# Fitting a minibinder to TssQ

The surface of TssQ that this binder covers centres on a short, partly hydrophobic helix, bordered by loops bearing polar and charged side chains. The target protein comes from Gammaproteobacteria, and the binder is a helical miniprotein of 84 residues.

Target sequence: MANLIYLTLEGQQQGLISRGCGTLDSIGNRYQLGKENAIFVTELNFSVSRTQNLAHQPIEFTKLIDKSSPLLLVAVSNNEILSLVFDYYRTAQNGGIEKYFTVKLNEASIIDYSHQCPNNILRNDIDPEEQLTVRYRDITTSQIMAGTSGYSISDENVF

Starting binder: SAGLERFRRLVRDAFNDPDNEELADEVYEEGIRLFKEKARGVLSEEEYEEHARIWERGMRRARRNIRRIQRRRRARRRDDDDDN

Predicted structure:
């Protein structure tokens, strides 16, 4: 149900990997003001379970090819430890863009990287994308409401 | 693919042999070759050139990062040697 997802990605070896990824010279016409140092995520897949041990469930996400792509290849090759923050945005009722959900992964690493090019049969409608699978030690999810009322969500295995 | 496997091997070699600064250049060249292989025939000529520029800029940054990591590892090794 996410409409727009932006990723801030920091590596212990390479620093801010998402730096400059949301600029015009990186993603072209998909540039959005204020997201210059974030990666545009086209799909994010993870599941929440009733068990306490969600930290062992890998997360998969898909992104456009951008300036981070070579850095991510280096990170997967070196098993670099990463920090990932996914911010979800939607159109607010007043027509603006509002952040409403955040997923943060700590002490993460890329365990799979694949490059996806569109099939010639599908031809004009699909841009080249990358799919990454990430393991992590910690995951924190937050719903963001007016004020702070939705701030703390079950990092305590509630439910 | 054989290209992706070679790229990953070059990166690991560069980190394991920090004195060999040519390995960072080899990673750069292999990364450029890998992009050309994956993108050829998929993008229009204009889209290909735009994405090639983006990838090349990223590869320059990757090369710079590898060199920085190599320098760090050399410095740590020298500290270990100078302890006696």

All structures and binding changes here are computed by a model, and none is measured. Every swap is in the binder, and each mutant is built from and compared with the running best, initially the starting design.

## 1. Positions 38 and 68

Binder Lys38 rests against target His115, and Arg68 hydrogen-bonds to the backbone of target Gln13. With threonine in place of Lys38 and serine in place of Arg68, does the binder bind more or less avidly?

Result: Far less avidly, the model predicts, and it finds no reliable pose. Both replacements may be too short to reach the target.

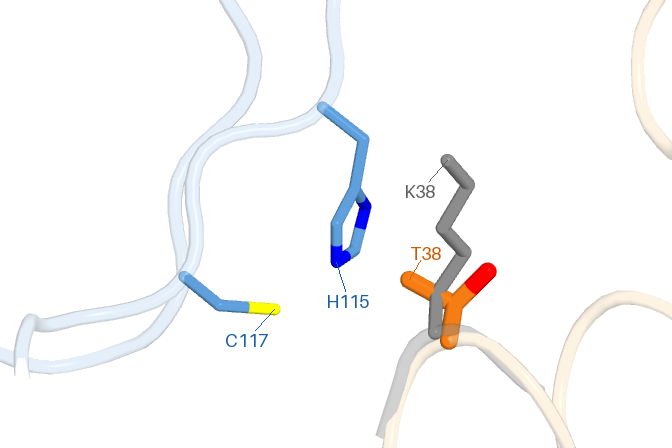
Thr38 overlaid on the earlier pose near target His115 and Cys117, with the old side chain gray, the new orange and target residues blue. Only one of the repeated predictions is pictured each time, with dashes for its possible hydrogen bonds; a bond that most other predictions lack is treated as absent in the text.

## 2. Positions 4 and 15

In the binder's first helix, Leu4 grazes target Leu73 and Phe15 packs against target Asn78. Do valine in place of Leu4 and tryptophan in place of Phe15 favour binding or disfavour it?

Result: They strongly disfavour predicted binding. Val4 still grazes Leu73, but Trp15 only brushes Asn78. The binder shifts, losing contacts with target Cys117, Leu73 and Arg19, perhaps because the larger ring fits poorly.

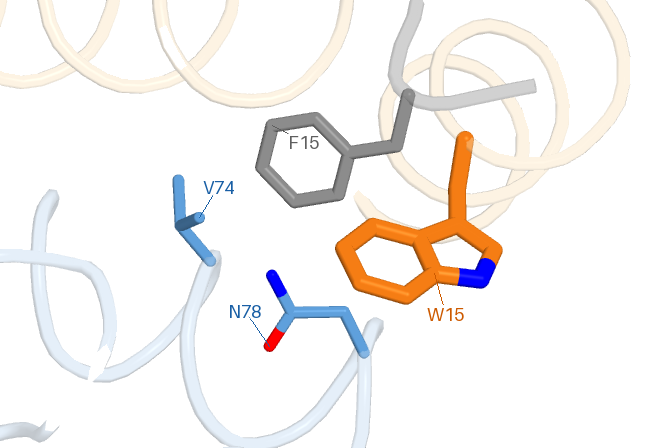
Tryptophan in place of Phe15, with target Val74 and Asn78.

## 3. Positions 15, 68 and 73

Binder Phe15 meets target Asn78, Arg73 skims it, and Arg68 bonds to target Gln13. How does affinity change with tyrosine in place of Phe15, isoleucine in place of Arg68 and methionine in place of Arg73?

Result: Predicted affinity falls. Tyr15 touches both Gln13 and Asn78, but Ile68 and Met73 find no lasting partner, and some packing on target Ile65, Pro70 and Val74 disappears. Isoleucine's inability to replace arginine's hydrogen bond may contribute.

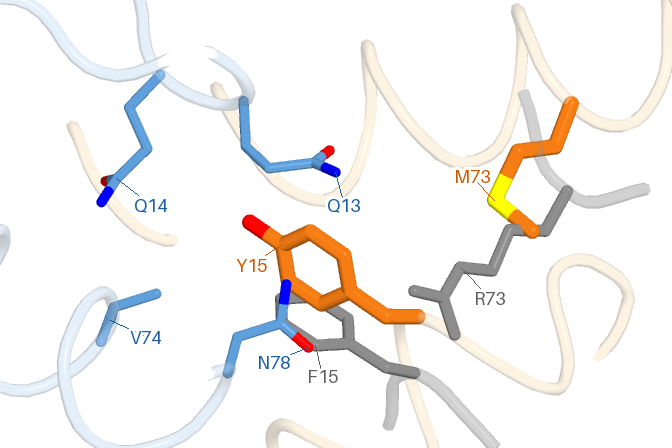
The Tyr15 and Met73 swaps, with target Gln13, Gln14, Val74 and Asn78.

## 4. Positions 62, 69 and 73

In the binder's third helix, Ala62 sits on target Pro70, Ile69 lies against target Gln13, and Arg73 skims target Asn78. Do tryptophan in place of Ala62, asparagine in place of Ile69 and tyrosine in place of Arg73 weaken or strengthen binding?

Result: They greatly weaken predicted binding, leaving no dependable pose. Tryptophan may overfill alanine's space, though no swap is isolated.

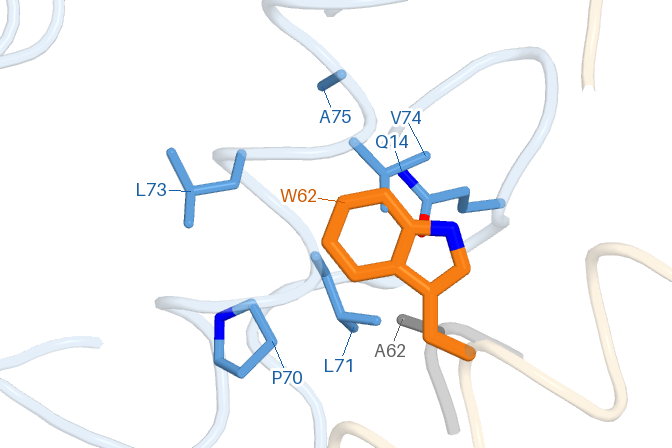
Trp62 overlaid on the earlier pose, near target Pro70, Leu71 and Val74.

## 5. Positions 15, 58 and 69

Binder Gly58 lightly touches target Lys67, Pro70 and Leu71, while Phe15 and Ile69 meet target Asn78 and Gln13, respectively. What is your call on valine in place of both Phe15 and Gly58, with tyrosine in place of Ile69: keep, cut or indifferent?

Result: Cut; predicted binding worsens sharply, and the pose becomes uncertain. Glycine may permit a close approach between helices that branched valine obstructs.

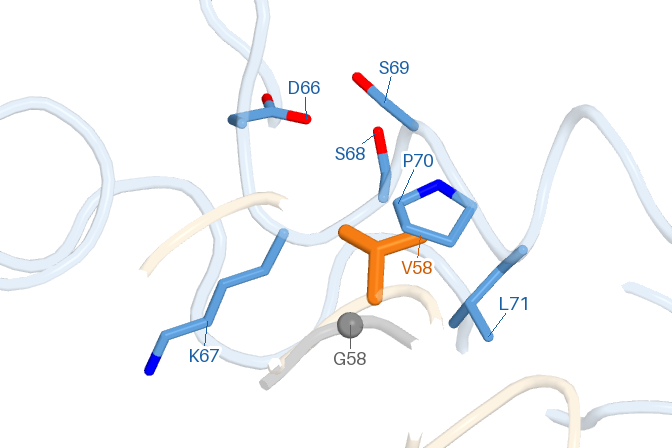
Val58 overlaid on the earlier pose, near target Lys67, Pro70 and Leu71.

## 6. Positions 34, 50 and 62

Binder Leu34 and Glu50 only brush target Leu73 and Gly28, respectively, while Ala62 rests on target Pro70. Assume methionine in place of Leu34, tyrosine in place of Glu50 and serine in place of Ala62. Is binding predicted to drop?

Result: Yes, steeply, with no trustworthy pose. Serine's hydroxyl may suit the nonpolar proline ring poorly, but the other swaps could also be responsible.

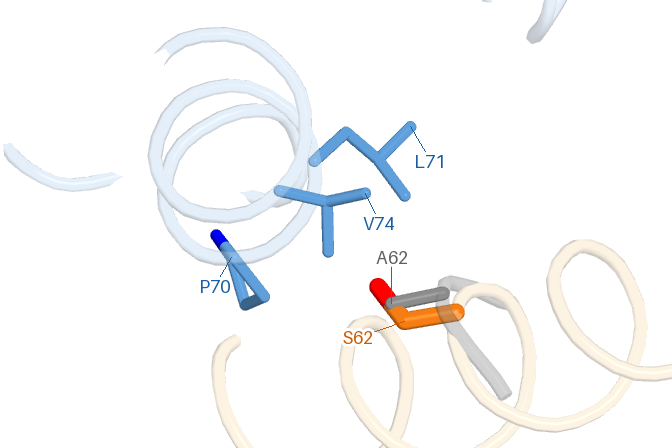
Ser62 overlaid on the earlier pose, near target Pro70, Leu71 and Val74.

## 7. Positions 62 and 65

Binder Ala62 touches target Pro70, and Asn65 both packs against and hydrogen-bonds to target Gln14. With tryptophan in place of Ala62 and serine in place of Asn65, is binding more or less avid?

Result: Much less avid, by prediction, and the model cannot place the binder confidently. Position 62 may need a small, nonpolar side chain, although it never changes alone.

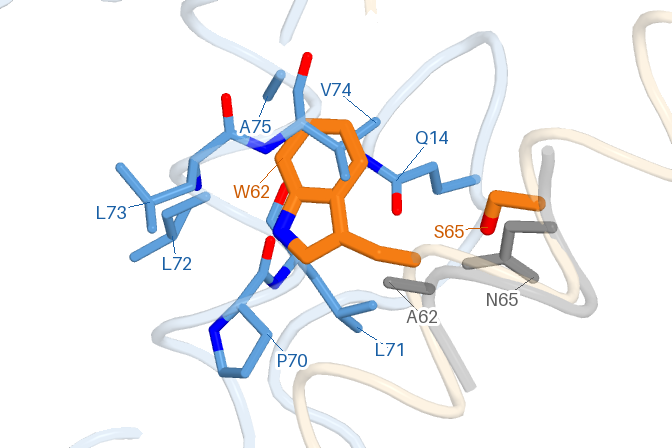
Trp62 and Ser65 overlaid on the earlier pose, near target Gln14, Pro70 and Val74.

## 8. Positions 43, 50 and 65

Binder Leu43 packs against target Pro128, Glu50 skims target Gly28, and Asn65 bonds to target Gln14. Do methionine in place of Leu43, arginine in place of Glu50 and glutamine in place of Asn65 favour binding or disfavour it?

Result: They heavily disfavour it in the model. Yet Met43 keeps Pro128, Arg50 brushes target Ser26 and Asp127, Gln65 bonds to Gln14's backbone, and binder Arg72 gains a bond to target Gln13. These contacts do not explain the loss.

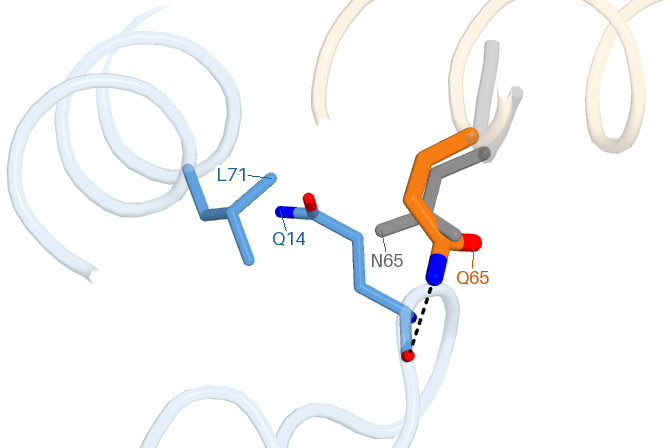
Glutamine in place of Asn65, with target Gln14 and Leu71.

## 9. Position 15

Binder Phe15 lays its ring against target Asn78. What happens to affinity with histidine in place of Phe15?

Result: Predicted affinity plunges, and no reliable pose remains. This lone swap shows the position matters. Since mutants with tryptophan, tyrosine and valine also fare worse, the site probably suits phenylalanine's particular size and nonpolar face.

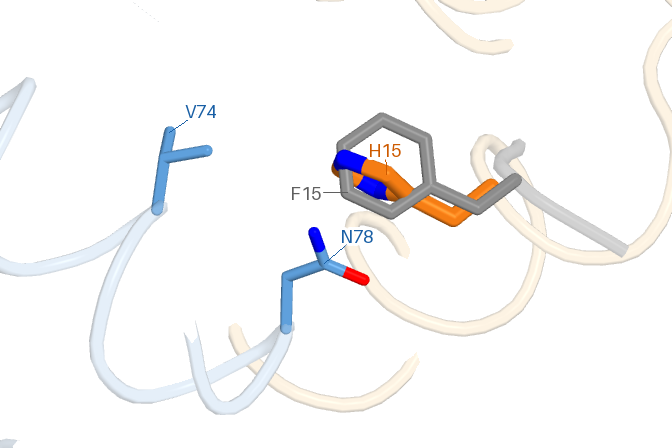
His15 overlaid on the earlier pose, near target Val74 and Asn78.

## 10. Position 57

Binder Arg57, in the third helix, forms a salt bridge with target Asp25. Does glutamate in place of Arg57 weaken or strengthen binding?

Result: It strengthens predicted binding, and this mutant becomes the running best. Glu57 packs against target Lys67 and forms a salt bridge with it. That pairing apparently outweighs both the lost bridge and the like charge of nearby Asp25.

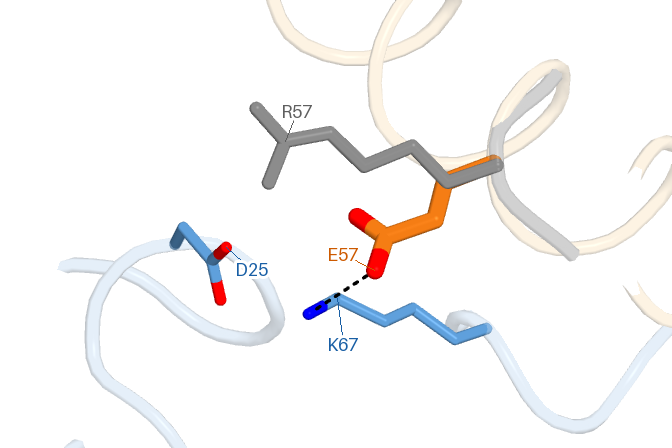
Glutamate in place of Arg57, with target Asp25 and Lys67.

## 11. Position 57

Binder Glu57 pairs with target Lys67 while lying near target Asp25. Is asparagine in place of Glu57 a swap to keep, cut or treat with indifference?

Result: Cut; predicted binding worsens. Shorter and uncharged, Asn57 makes no lasting target contact. Removing the repulsion from Asp25 seems not to repay the loss of Lys67.

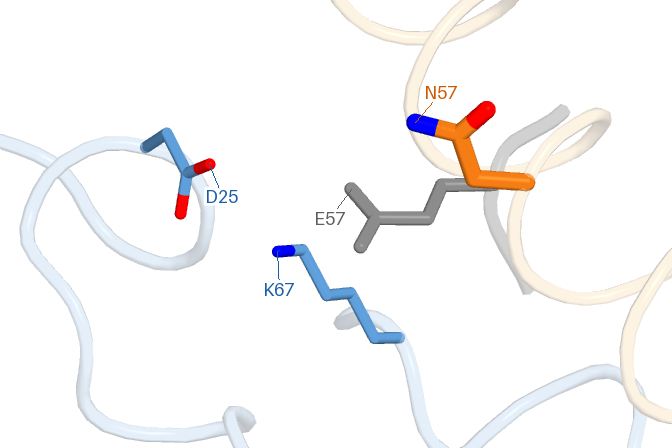
Asparagine in place of Glu57, with target Asp25 and Lys67.

## 12. Positions 11, 55 and 57

Binder Val11 touches target Val74 and Ser77, Trp55 covers target Ile65, Ser69, Pro70 and Leu73, and Glu57 pairs with target Lys67. Assume tyrosine in place of both Val11 and Trp55, and glutamine in place of Glu57. Is binding predicted to drop?

Result: Yes, severely, and the pose is unresolved. Crowding at 11, a smaller ring at 55 and the missing charge at 57 could each contribute.

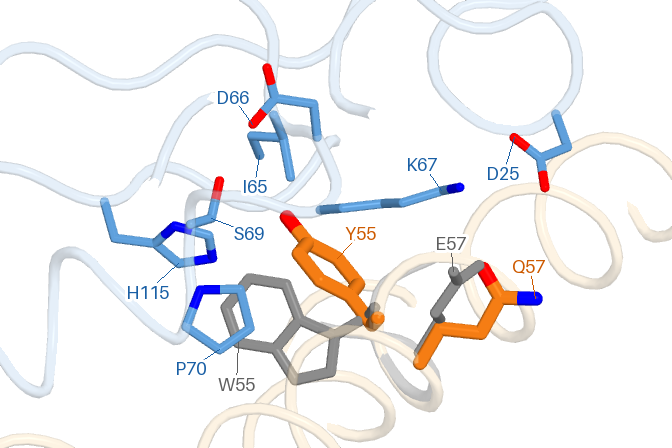
Tyr55 and Gln57 overlaid on the earlier pose, near target Ile65, Lys67 and Pro70.

## 13. Positions 42 and 51

In the running best, binder loop residue Val42 only grazes target Pro118 and Asn119, while His51 packs against target Pro128. With phenylalanine in place of Val42 and tyrosine in place of His51, is binding more or less avid?

Result: More avid, the model suggests, so both swaps join the running best. Phe42 packs against Asn119 and makes a backbone-to-backbone hydrogen bond with target Asn120. Tyr51 keeps Pro128 and reaches target Ile65, which binder Trp55 releases. The larger side chains probably fill this edge of the interface better.

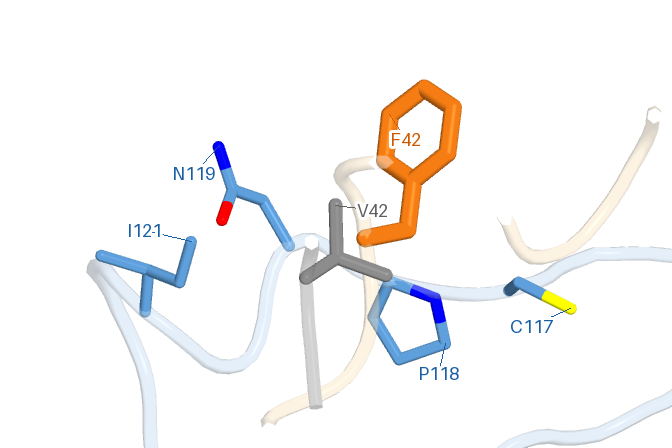
Phenylalanine in place of Val42, with target Cys117, Pro118 and Asn119.

## 14. Positions 47, 50 and 61

Binder Glu47 now hydrogen-bonds to target Asn120, and Glu50 has no steady partner. Arg61 bonds to the backbones of target Leu16 and Arg19, close to the latter's positive charge. Do alanine in place of Glu47, arginine in place of Glu50 and glutamate in place of Arg61 favour binding or disfavour it?

Result: They favour predicted binding, and all are carried forward. Ala47 loses contact, but Arg50 bonds to target Ser26's backbone, Glu61 forms a salt bridge with Arg19 while still touching target Leu71, and Tyr51 gains a bond to target Asp127. Turning repulsion into attraction at Arg19 plausibly helps, though the swaps share the credit.

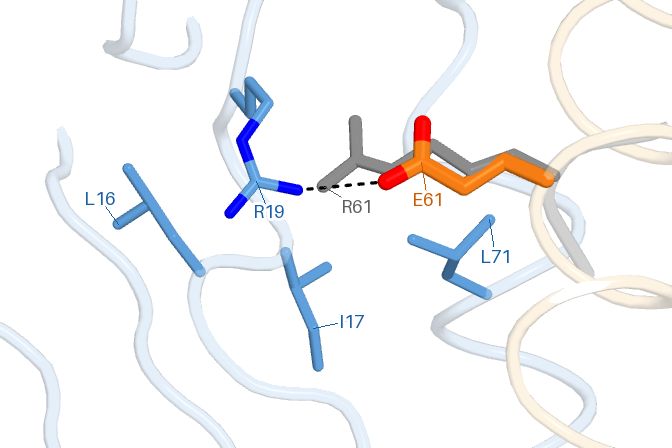
Glutamate in place of Arg61, with target Leu16, Arg19 and Leu71.

## 15. Positions 11 and 65

Binder Val11 nestles against target Val74 and Ser77, and Asn65 hydrogen-bonds to target Gln14. How does affinity respond to glutamine in place of Val11 and leucine in place of Asn65?

Result: Predicted affinity falls sharply. Gln11 retains its neighbours, but binder Phe7 and Phe15 lose Val74. Leu65 touches Gln14 and Val74 without the hydrogen bond. Polarity may now be misplaced at both sites.

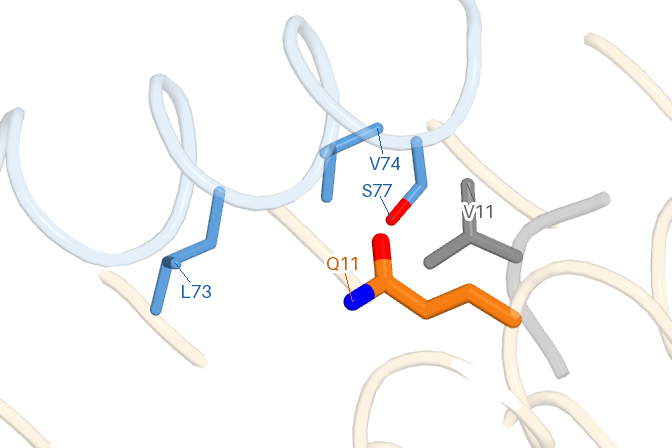
Glutamine in place of Val11, with target Leu73, Val74 and Ser77.

## 16. Positions 4 and 42

Binder Leu4 skims target Leu73, and Phe42 now packs against target Cys117 and Asn120. Do methionine in place of Leu4 and tyrosine in place of Phe42 weaken or strengthen binding?

Result: Neither; predicted binding is about steady, and the running best stands. Met4 packs against Leu73, while Tyr42 keeps Cys117 but loses Asn120, so gain and loss may cancel.

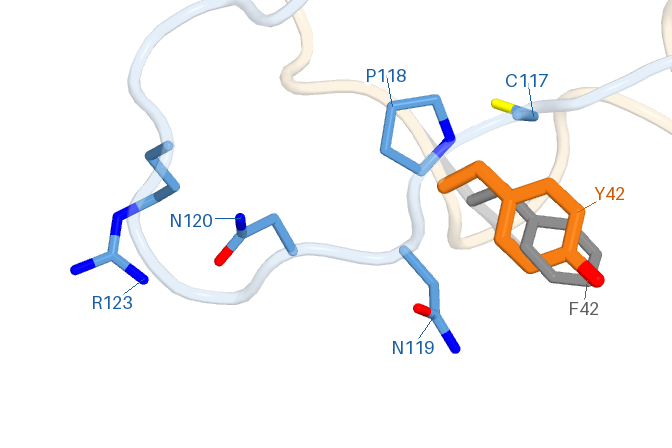
Tyrosine in place of Phe42, with target Cys117, Asn119 and Asn120.

## 17. Positions 42 and 51

Binder Phe42 meets target Cys117 and Asn120, while Tyr51 packs against target Ile65, Asp127 and Pro128, hydrogen-bonding to the aspartate. What is your call on leucine in place of Phe42 and arginine in place of Tyr51: keep, cut or indifferent?

Result: Indifferent; predicted binding is roughly flat, so neither swap is retained. Leu42 keeps only Cys117. Arg51 forms a salt bridge with Asp127, stays against Pro128 and bonds to the backbones of target Ser26 and Ile65, perhaps compensating for the lost rings.

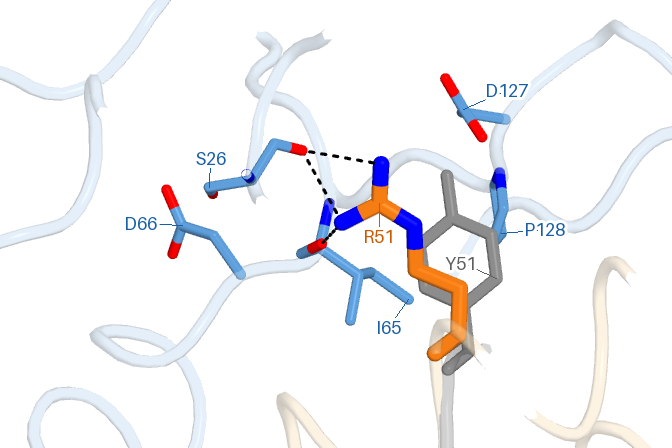
Arginine in place of Tyr51, with target Ser26, Ile65, Asp127 and Pro128.

## What TssQ wants from a binder

The best design overall is mutant 14, carrying Phe42, Ala47, Arg50, Tyr51, Glu57 and Glu61. Its modelled interface is confident, and its predicted binding is far better than the starting design's.

Final binder: SAGLERFRRLVRDAFNDPDNEELADEVYEEGIRLFKEKARGFLSEEAYERYARIWEEGMREARRNIRRIQRRRRARRRDDDDDN

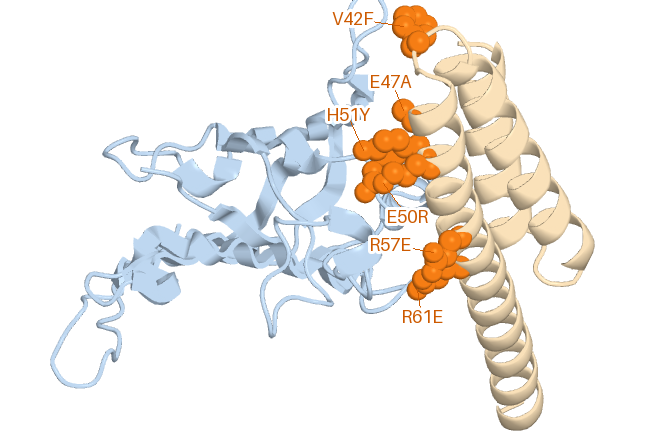
The final complex, with the target pale blue, the binder pale orange and side chains that differ from the start as orange spheres.

The predictions favour nonpolar cover over the target's Pro70 to Asn78 stretch, supplied by binder Phe7, Val11, Phe15, Trp55 and Met59. Around it they favour matched charges: glutamate at 57 for target Lys67 and, on less direct evidence, at 61 for target Arg19. Binder Asn65, Arg68 and Arg72 supply hydrogen bonds to target Gln13 and Gln14.

The far edge appears more forgiving. Phenylalanine, tyrosine or leucine can serve at binder position 42 against target Cys117, and tyrosine or arginine at 51 against target Asp127 and Pro128.

The predictions argue most directly against histidine at binder position 15 and against trading Glu57 for a short, neutral side chain. Combined swaps also counsel against enlarging Gly58, making Val11 or Ala62 bulky or polar, and replacing Asn65.